Researcher: The surface this nanobody covers is a stretch of strand and an adjoining helix on TsaB, the dimerization subunit of the tRNA threonylcarbamoyltransferase complex, from the Parcubacteria group.

Target: MRKNKNSKNKYILYLNASKDKELDVFLISGNKIIDKIIQAGDYKVSEYLLKLIEQILRNNKIKLTDLKAIMTITGPGPFTSLRIAVAAANTLAYGLEIPVVGITNKQGLTNNEKLVKLGLSKLSTAKVGKYISPFYNRPPNITISKK

Starting nanobody: QVQLVESGGGLVQAGGSLRLSCAVSGRTDFVQYTGWFRQAPGKEREFVATIRAFNGPTLYADSVKGRFTISRDTAKNMVFLQMNSLKIEDTALYYCAVLLGYPIKPPSDLGGYNYWGQGTQVTVSS

Backbone model:
């Protein structure tokens, strides 16, 4: 059994796939964003999300087991991207036995710092084993329109 | 989208020191690395040093290791190159450049950098 790097702080992973052609992955220690990767352009969230997560952890010399919580935007936003991000957040939270928090951005805030603050306030009451779903403006149908 | 302005170049005697500055503006939240590259007359542009915008590595070309130090002021979006023990062969046009997003190429590879400054001349005399 390999011992992870001992850290004096446990970390929070923040995901935001709700913006068109942008994927945000932040690392948080305490109440502060200590690292961020913002990927723009035409890319598949399914291909890039885990790469960005791995990269931000590697750049900070931490392991997945150093995470204490995961936060992600649940919507509104592109349906497929949100599904992938929420699924990844739930899967990691389940495997790591840590809480996952969903943030619904109904006001359309573009500032990730404000969204992180909202997620941190929800984390104080979050419990392991409670999982999140994407927020939909309307029910999904058989065919999902690209917008 | 991102603009870069270098400063601090000039004429210096061998053995002397010089500090280059790079001011980065625009969509700086996308910047992952800010690096220095240089081009001597008649030669190809080459890597000097690079620093990640947040936690992460600093990298140096072997030819400058121990003599040059790259550093950053994140609050001011500034990157600096402290050049000590300058040699005649350090004479070049020094460029600041930024790499955005996920680095497909190594951060020492000039081909991975998206925006470039116009350069600042460093001339080392005997």
């Amino acid at each position: 059994m390999r011992k992870n790097k001992n850290s004096k702080n446990k970390y929070i992973l923040y995901l935001n796939a709700s913006k068109d052609k942008e994927l945000d992955v932040f690392l948080i220690s305490g109440n502060k964003i200590i690292d961020k990767i913002i990927q723009a352009g035409d890319y598949k969230v399914s291909e890039y999300l885990l790469k960005l997560i791995e990269q931000i952890l590697r750049n900070n010399k931490i392991k997945l087991t150093d995470l204490k919580a995961i936060m992600t935007i649940t919507g509104p936003g592109p349906f497929t991207s949100l599904r992938i991000a929420v699924a990844a957040a739930n899967t990691l939270a389940y495997g790591l036995e840590i809480p996952v928090v969903g943030i619904t951005n109904k006001q359309g805030l573009t500032n990730n710092e404000k969204l992180v603050k909202l997620g941190l306030s929800k984390l104080s009451t979050a419990k392991v084993g409670k999982y999140i779903s994407p927020f939909y403006n309307r029910p999904p149908n058989i065919t999902i329109s690209k917008k | 989208q991102v603009q870069l302005v270098e400063s601090g170049g000039g004429l210096v005697q061998a053995g002397g020191s010089l500090r280059l500055s790079c001011a980065v503006s625009g969509r700086t939240d996308f910047v992952q690395y800010t690096g220095w590259f240089r081009q001597a007359p008649g030669k190809e542009r080459e890597f000097v040093a690079t620093i990640r915008a947040f936690n992460g590595p600093t990298l140096y070309a072997d030819s400058v290791k121990g003599r040059f130090t790259i550093s950053r002021d994140t609050a001011k979006n500034m990157v600096f190159l402290q050049m000590n023990s300058l040699k005649i062969e350090d004479t070049a046009l020094y460029y600041c450049a930024v790499l955005l997003g996920y680095p497909i190429k190594p951060p020492s590879d000039l081909g991975g950098y998206n925006y470039w400054g116009q350069g600042t001349q460093v001339t080392v005399s005997s």

Modeller: Numbering runs sequentially along each chain. The site comprises target strand residues E22 and I34 to A40, plus a helical face from Y48 to N60. Every structure is computed, and outcomes reflect predicted interface scores instead of measured affinities.

Researcher: What does N55D do in the binder's CDR2?

Modeller: It is far inferior by the score. N55 hydrogen-bonds to target N60, whereas this candidate cannot be placed reliably. Aspartate loses the amide donor and may repel nearby target D35.

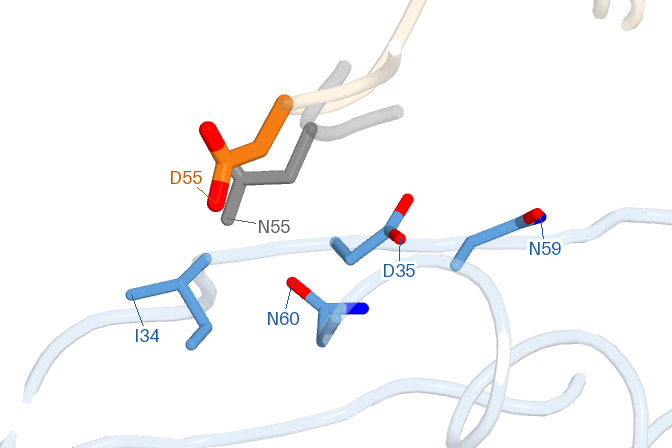
N55D overlaid on the earlier pose near target I34, D35, N59 and N60, with the old side chain gray, the new orange and target residues blue. Throughout, dashed lines are the polar contacts of just the one model drawn; the description keeps to bonds found in a majority of the models.

Researcher: And F54D, next door?

Modeller: It is expected to reduce affinity sharply. The ring rests against target D35 and K36, and with aspartate the pose becomes uncertain. Trading a broad surface for an acid beside D35 probably explains it.

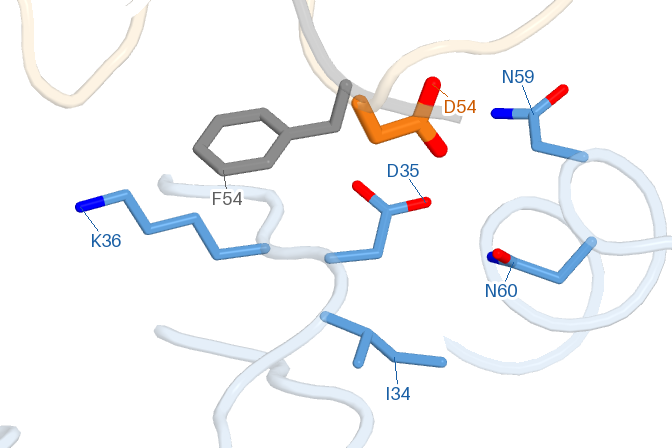
F54D overlaid on the earlier pose near target I34, D35 and K36.

Researcher: What about S108N in CDR3?

Modeller: It is superior by the score and is carried forward in the best design so far. Neither residue consistently touches the target, so direct contacts don't explain the gain.

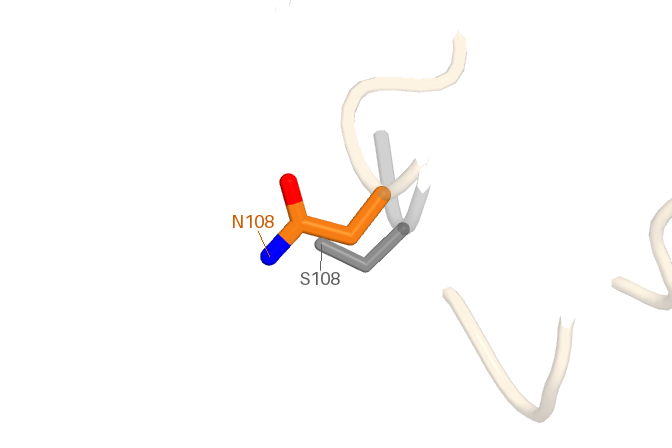
S108N, with no target residue close enough to draw.

Researcher: On that background, R27N in CDR1?

Modeller: This substitution is expected to reduce affinity. Here R27 forms a salt bridge with target E22. The shorter, neutral asparagine makes no lasting contact, suggesting that the charge pair contributes.

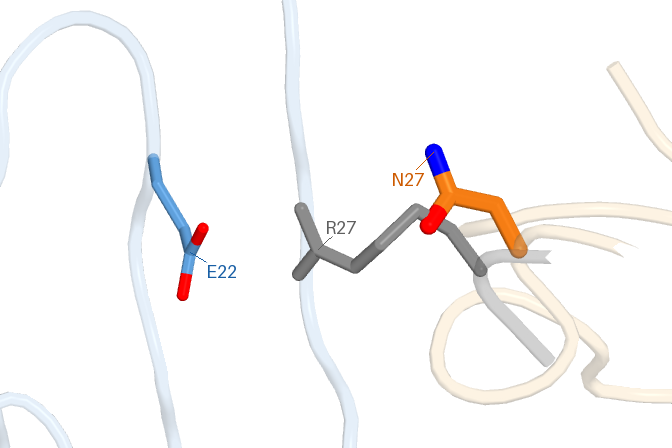
R27N beside target E22.

Researcher: How does Y102T fare in CDR3?

Modeller: By the score, it is far inferior. Y102 hydrogen-bonds through its backbone to target Q39 and lies against Y48, K51, L52 and Q55 on the target helix. Threonine yields no dependable placement, probably being too small to cover that patch.

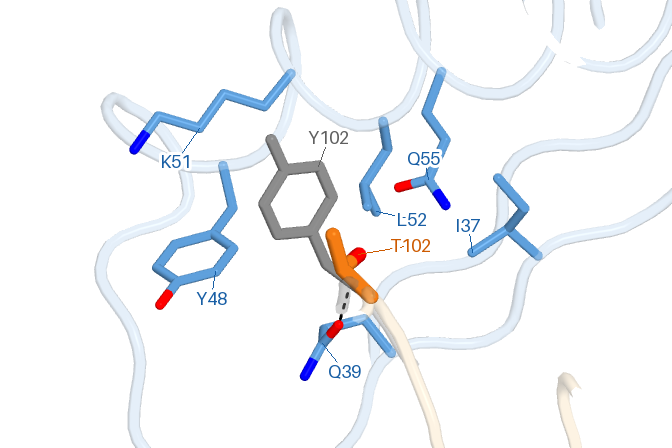
Y102T among target Q39, Y48, K51, L52 and Q55.

Researcher: And its neighbour, G101T?

Modeller: Expected affinity is greatly reduced. G101 grazes target I38 and Q39, and the candidate has no convincing pose. A branched side chain may crowd the strand or restrict the loop's backbone.

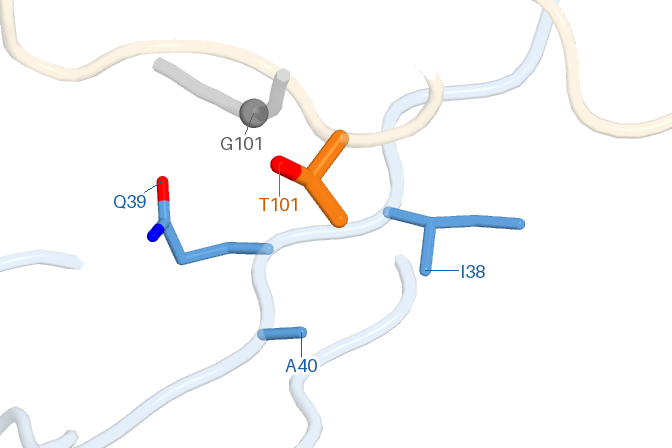
G101T beside target I38, Q39 and A40.

Researcher: What happens with R52K in CDR2?

Modeller: It is far inferior by the score. R52 forms a salt bridge with target D35 and leans on target N59. Lysine keeps the charge, yet the complex becomes uncertain, so arginine's reach and flat, multi-donor tip may matter.

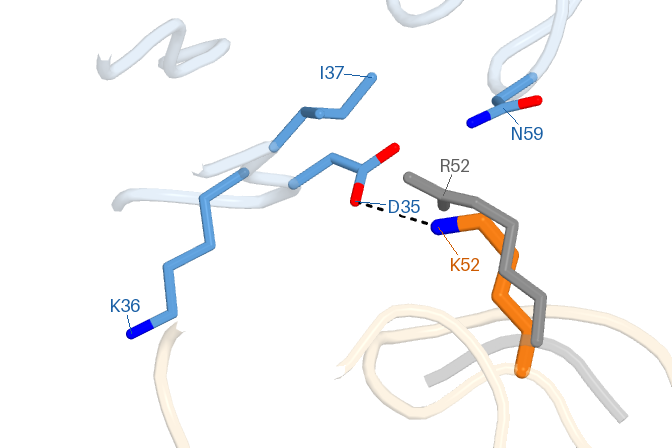
R52K near target D35, K36, I37 and N59.

Researcher: And R52N?

Modeller: That is expected to reduce affinity greatly too. No trustworthy pose emerges. Asparagine can donate hydrogen bonds, but is neutral and probably too short to replace the link to target D35.

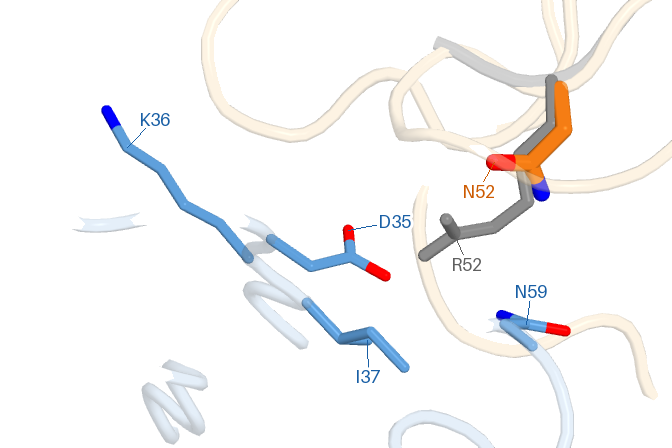
R52N overlaid on the earlier pose near target D35 and N59.

Researcher: What of R52T?

Modeller: It is also far inferior by the score, with its placement unresolved. Together, these substitutions suggest that target D35 and N59 favor arginine's shape as well as its charge.

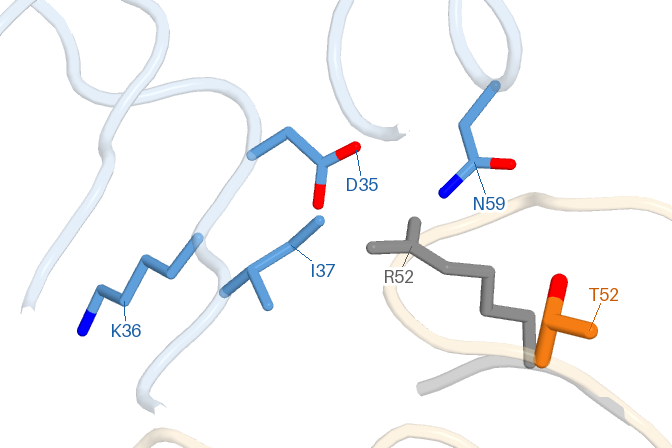
R52T overlaid on the earlier pose near target D35 and N59.

Researcher: In CDR1, D29M?

Modeller: A large reduction in affinity is expected. Methionine touches target I38 as aspartate does, but the bridge from binder R27 to target E22 disappears. D29 may help position that arginine.

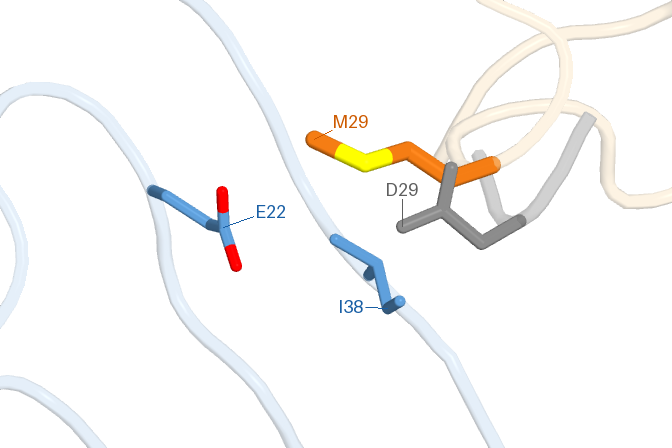
D29M near target E22 and I38.

Researcher: How about Y102S?

Modeller: The score marks it far inferior. Where tyrosine links the target's strand and helix, serine leaves the pose in doubt. A hydroxyl without the ring appears insufficient.

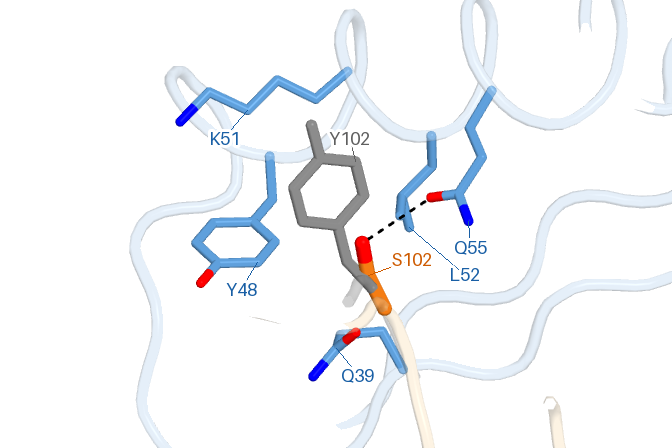
Y102S among target Q39, Y48, K51, L52 and Q55.

Researcher: And N55G?

Modeller: It is inferior by the score. Glycine gives up the hydrogen bond to target N60. The penalty is milder than aspartate's, consistent with an added acid costing more than a missing side chain.

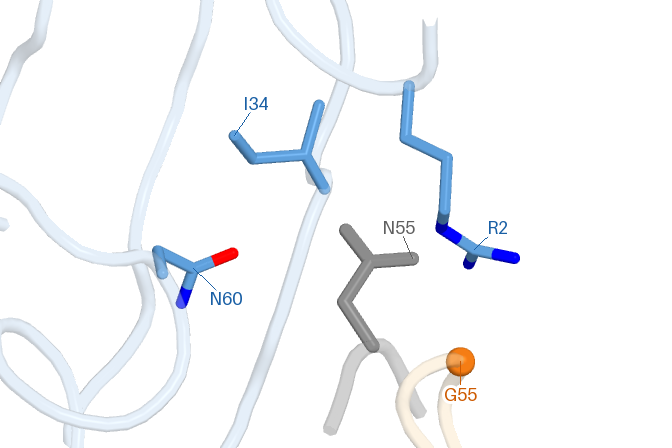
N55G near target R2, I34 and N60.

Researcher: What does L100V do in CDR3?

Modeller: It is expected to enhance affinity, and joins S108N in the best design so far. Neither residue has a persistent target contact, and binder F30 stops touching target E22. The contacts leave this gain unexplained.

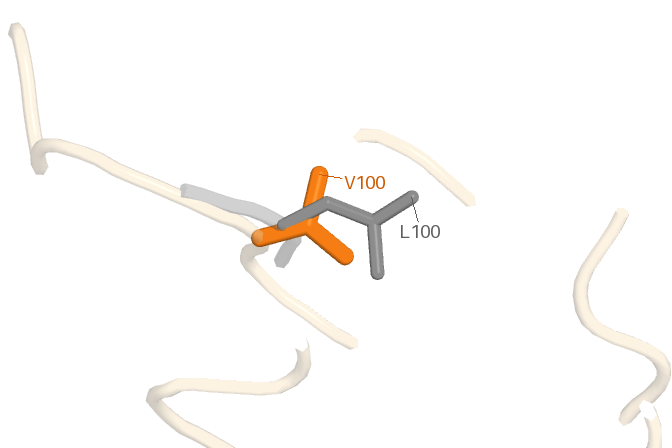
L100V, with no target residue close enough to draw.

Researcher: From there, F30I in CDR1?

Modeller: This candidate is superior by the score and becomes the best design so far. Phenylalanine touches target I38 and A40, isoleucine only I38. The smaller hydrophobic group may fit the strand better, though the contacts alone don't show why.

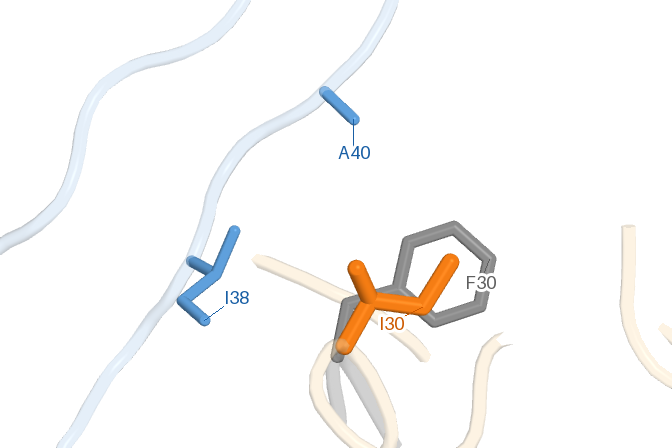
F30I beside target I38 and A40.

Researcher: What does G101T do on this background?

Modeller: It is again far inferior by the score. Glycine brushes target I37, I38 and Q39, threonine only Q39. Binder N55 gains a hydrogen bond to the backbone of target I34, but binder Q32 loses its bond to the backbone of target K36, and binder P103 leaves target Q55. The added bulk seems to shift the interface.

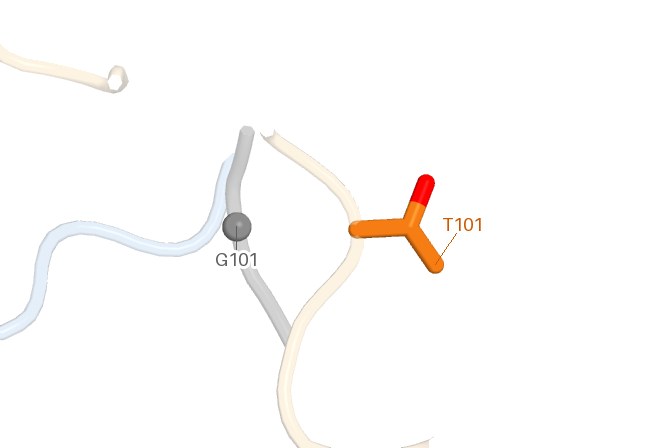
G101T with the old binder overlaid on the new pose and no target residue close enough to draw.

Researcher: And G56S in CDR2?

Modeller: It is essentially tied by the score, so G56 stays. Neither residue engages the target steadily, which fits a neutral result.

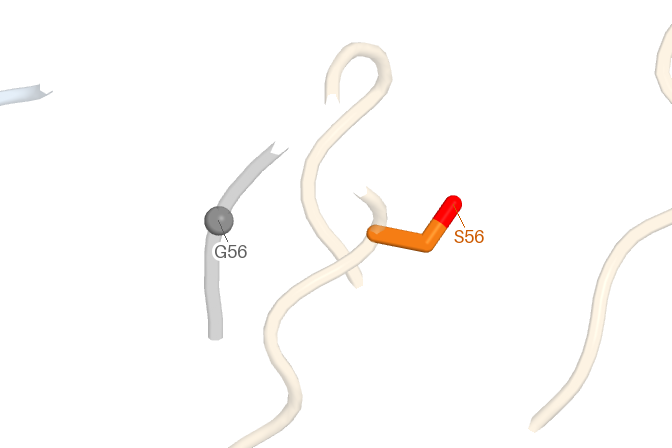
G56S with the old binder overlaid on the new pose and no target residue close enough to draw.

Researcher: What about Y102G?

Modeller: It is expected to reduce affinity greatly. The backbone hydrogen bond to target Q39 survives, but tyrosine's helix contacts vanish. Binder P103 picks up target K51, apparently too little to replace the ring.

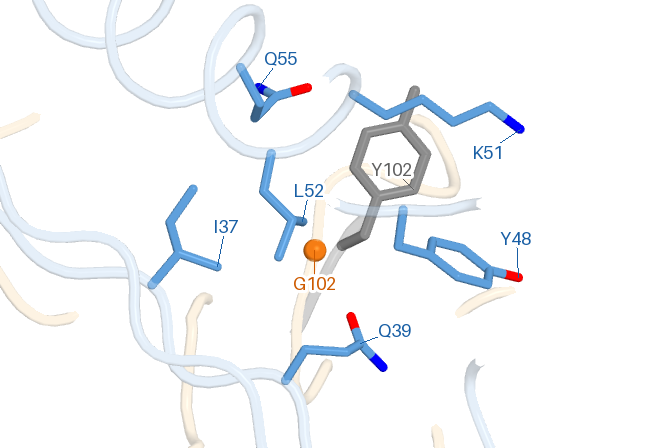
Y102G among target Q39, Y48, K51, L52 and Q55.

Researcher: Which design is best overall?

Modeller: F30I+L100V+S108N, which is far superior to the start by the score and has a confidently predicted interface.

Final nanobody: QVQLVESGGGLVQAGGSLRLSCAVSGRTDIVQYTGWFRQAPGKEREFVATIRAFNGPTLYADSVKGRFTISRDTAKNMVFLQMNSLKIEDTALYYCAVLVGYPIKPPNDLGGYNYWGQGTQVTVSS

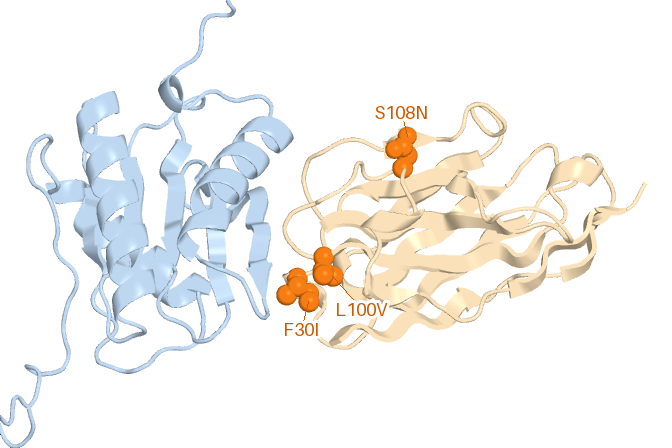
The final complex, with the target pale blue, the binder pale orange and the F30I, L100V and S108N side chains as orange spheres.

Researcher: What does this target want from a binder?

Modeller: The predictions favor tyrosine at binder position 102 against the target helix, with glycine at 101 beside the strand. In CDR2 they favor arginine at 52 paired with target D35, phenylalanine at 54 over target D35 and K36, and asparagine at 55, although its bond to target N60 is not a steady feature of the final design.

In CDR1, the favored arrangement has R27 paired with target E22, D29 and I30 against target I38, and Q32, never itself varied, bonded to the backbone of target K36. Binder V100 and N108 are preferred without steady contact.

The predictions argue against aspartate at binder positions 54 and 55, small residues at 102, threonine at 101, losing the R27 salt bridge, and replacing R52, even with lysine.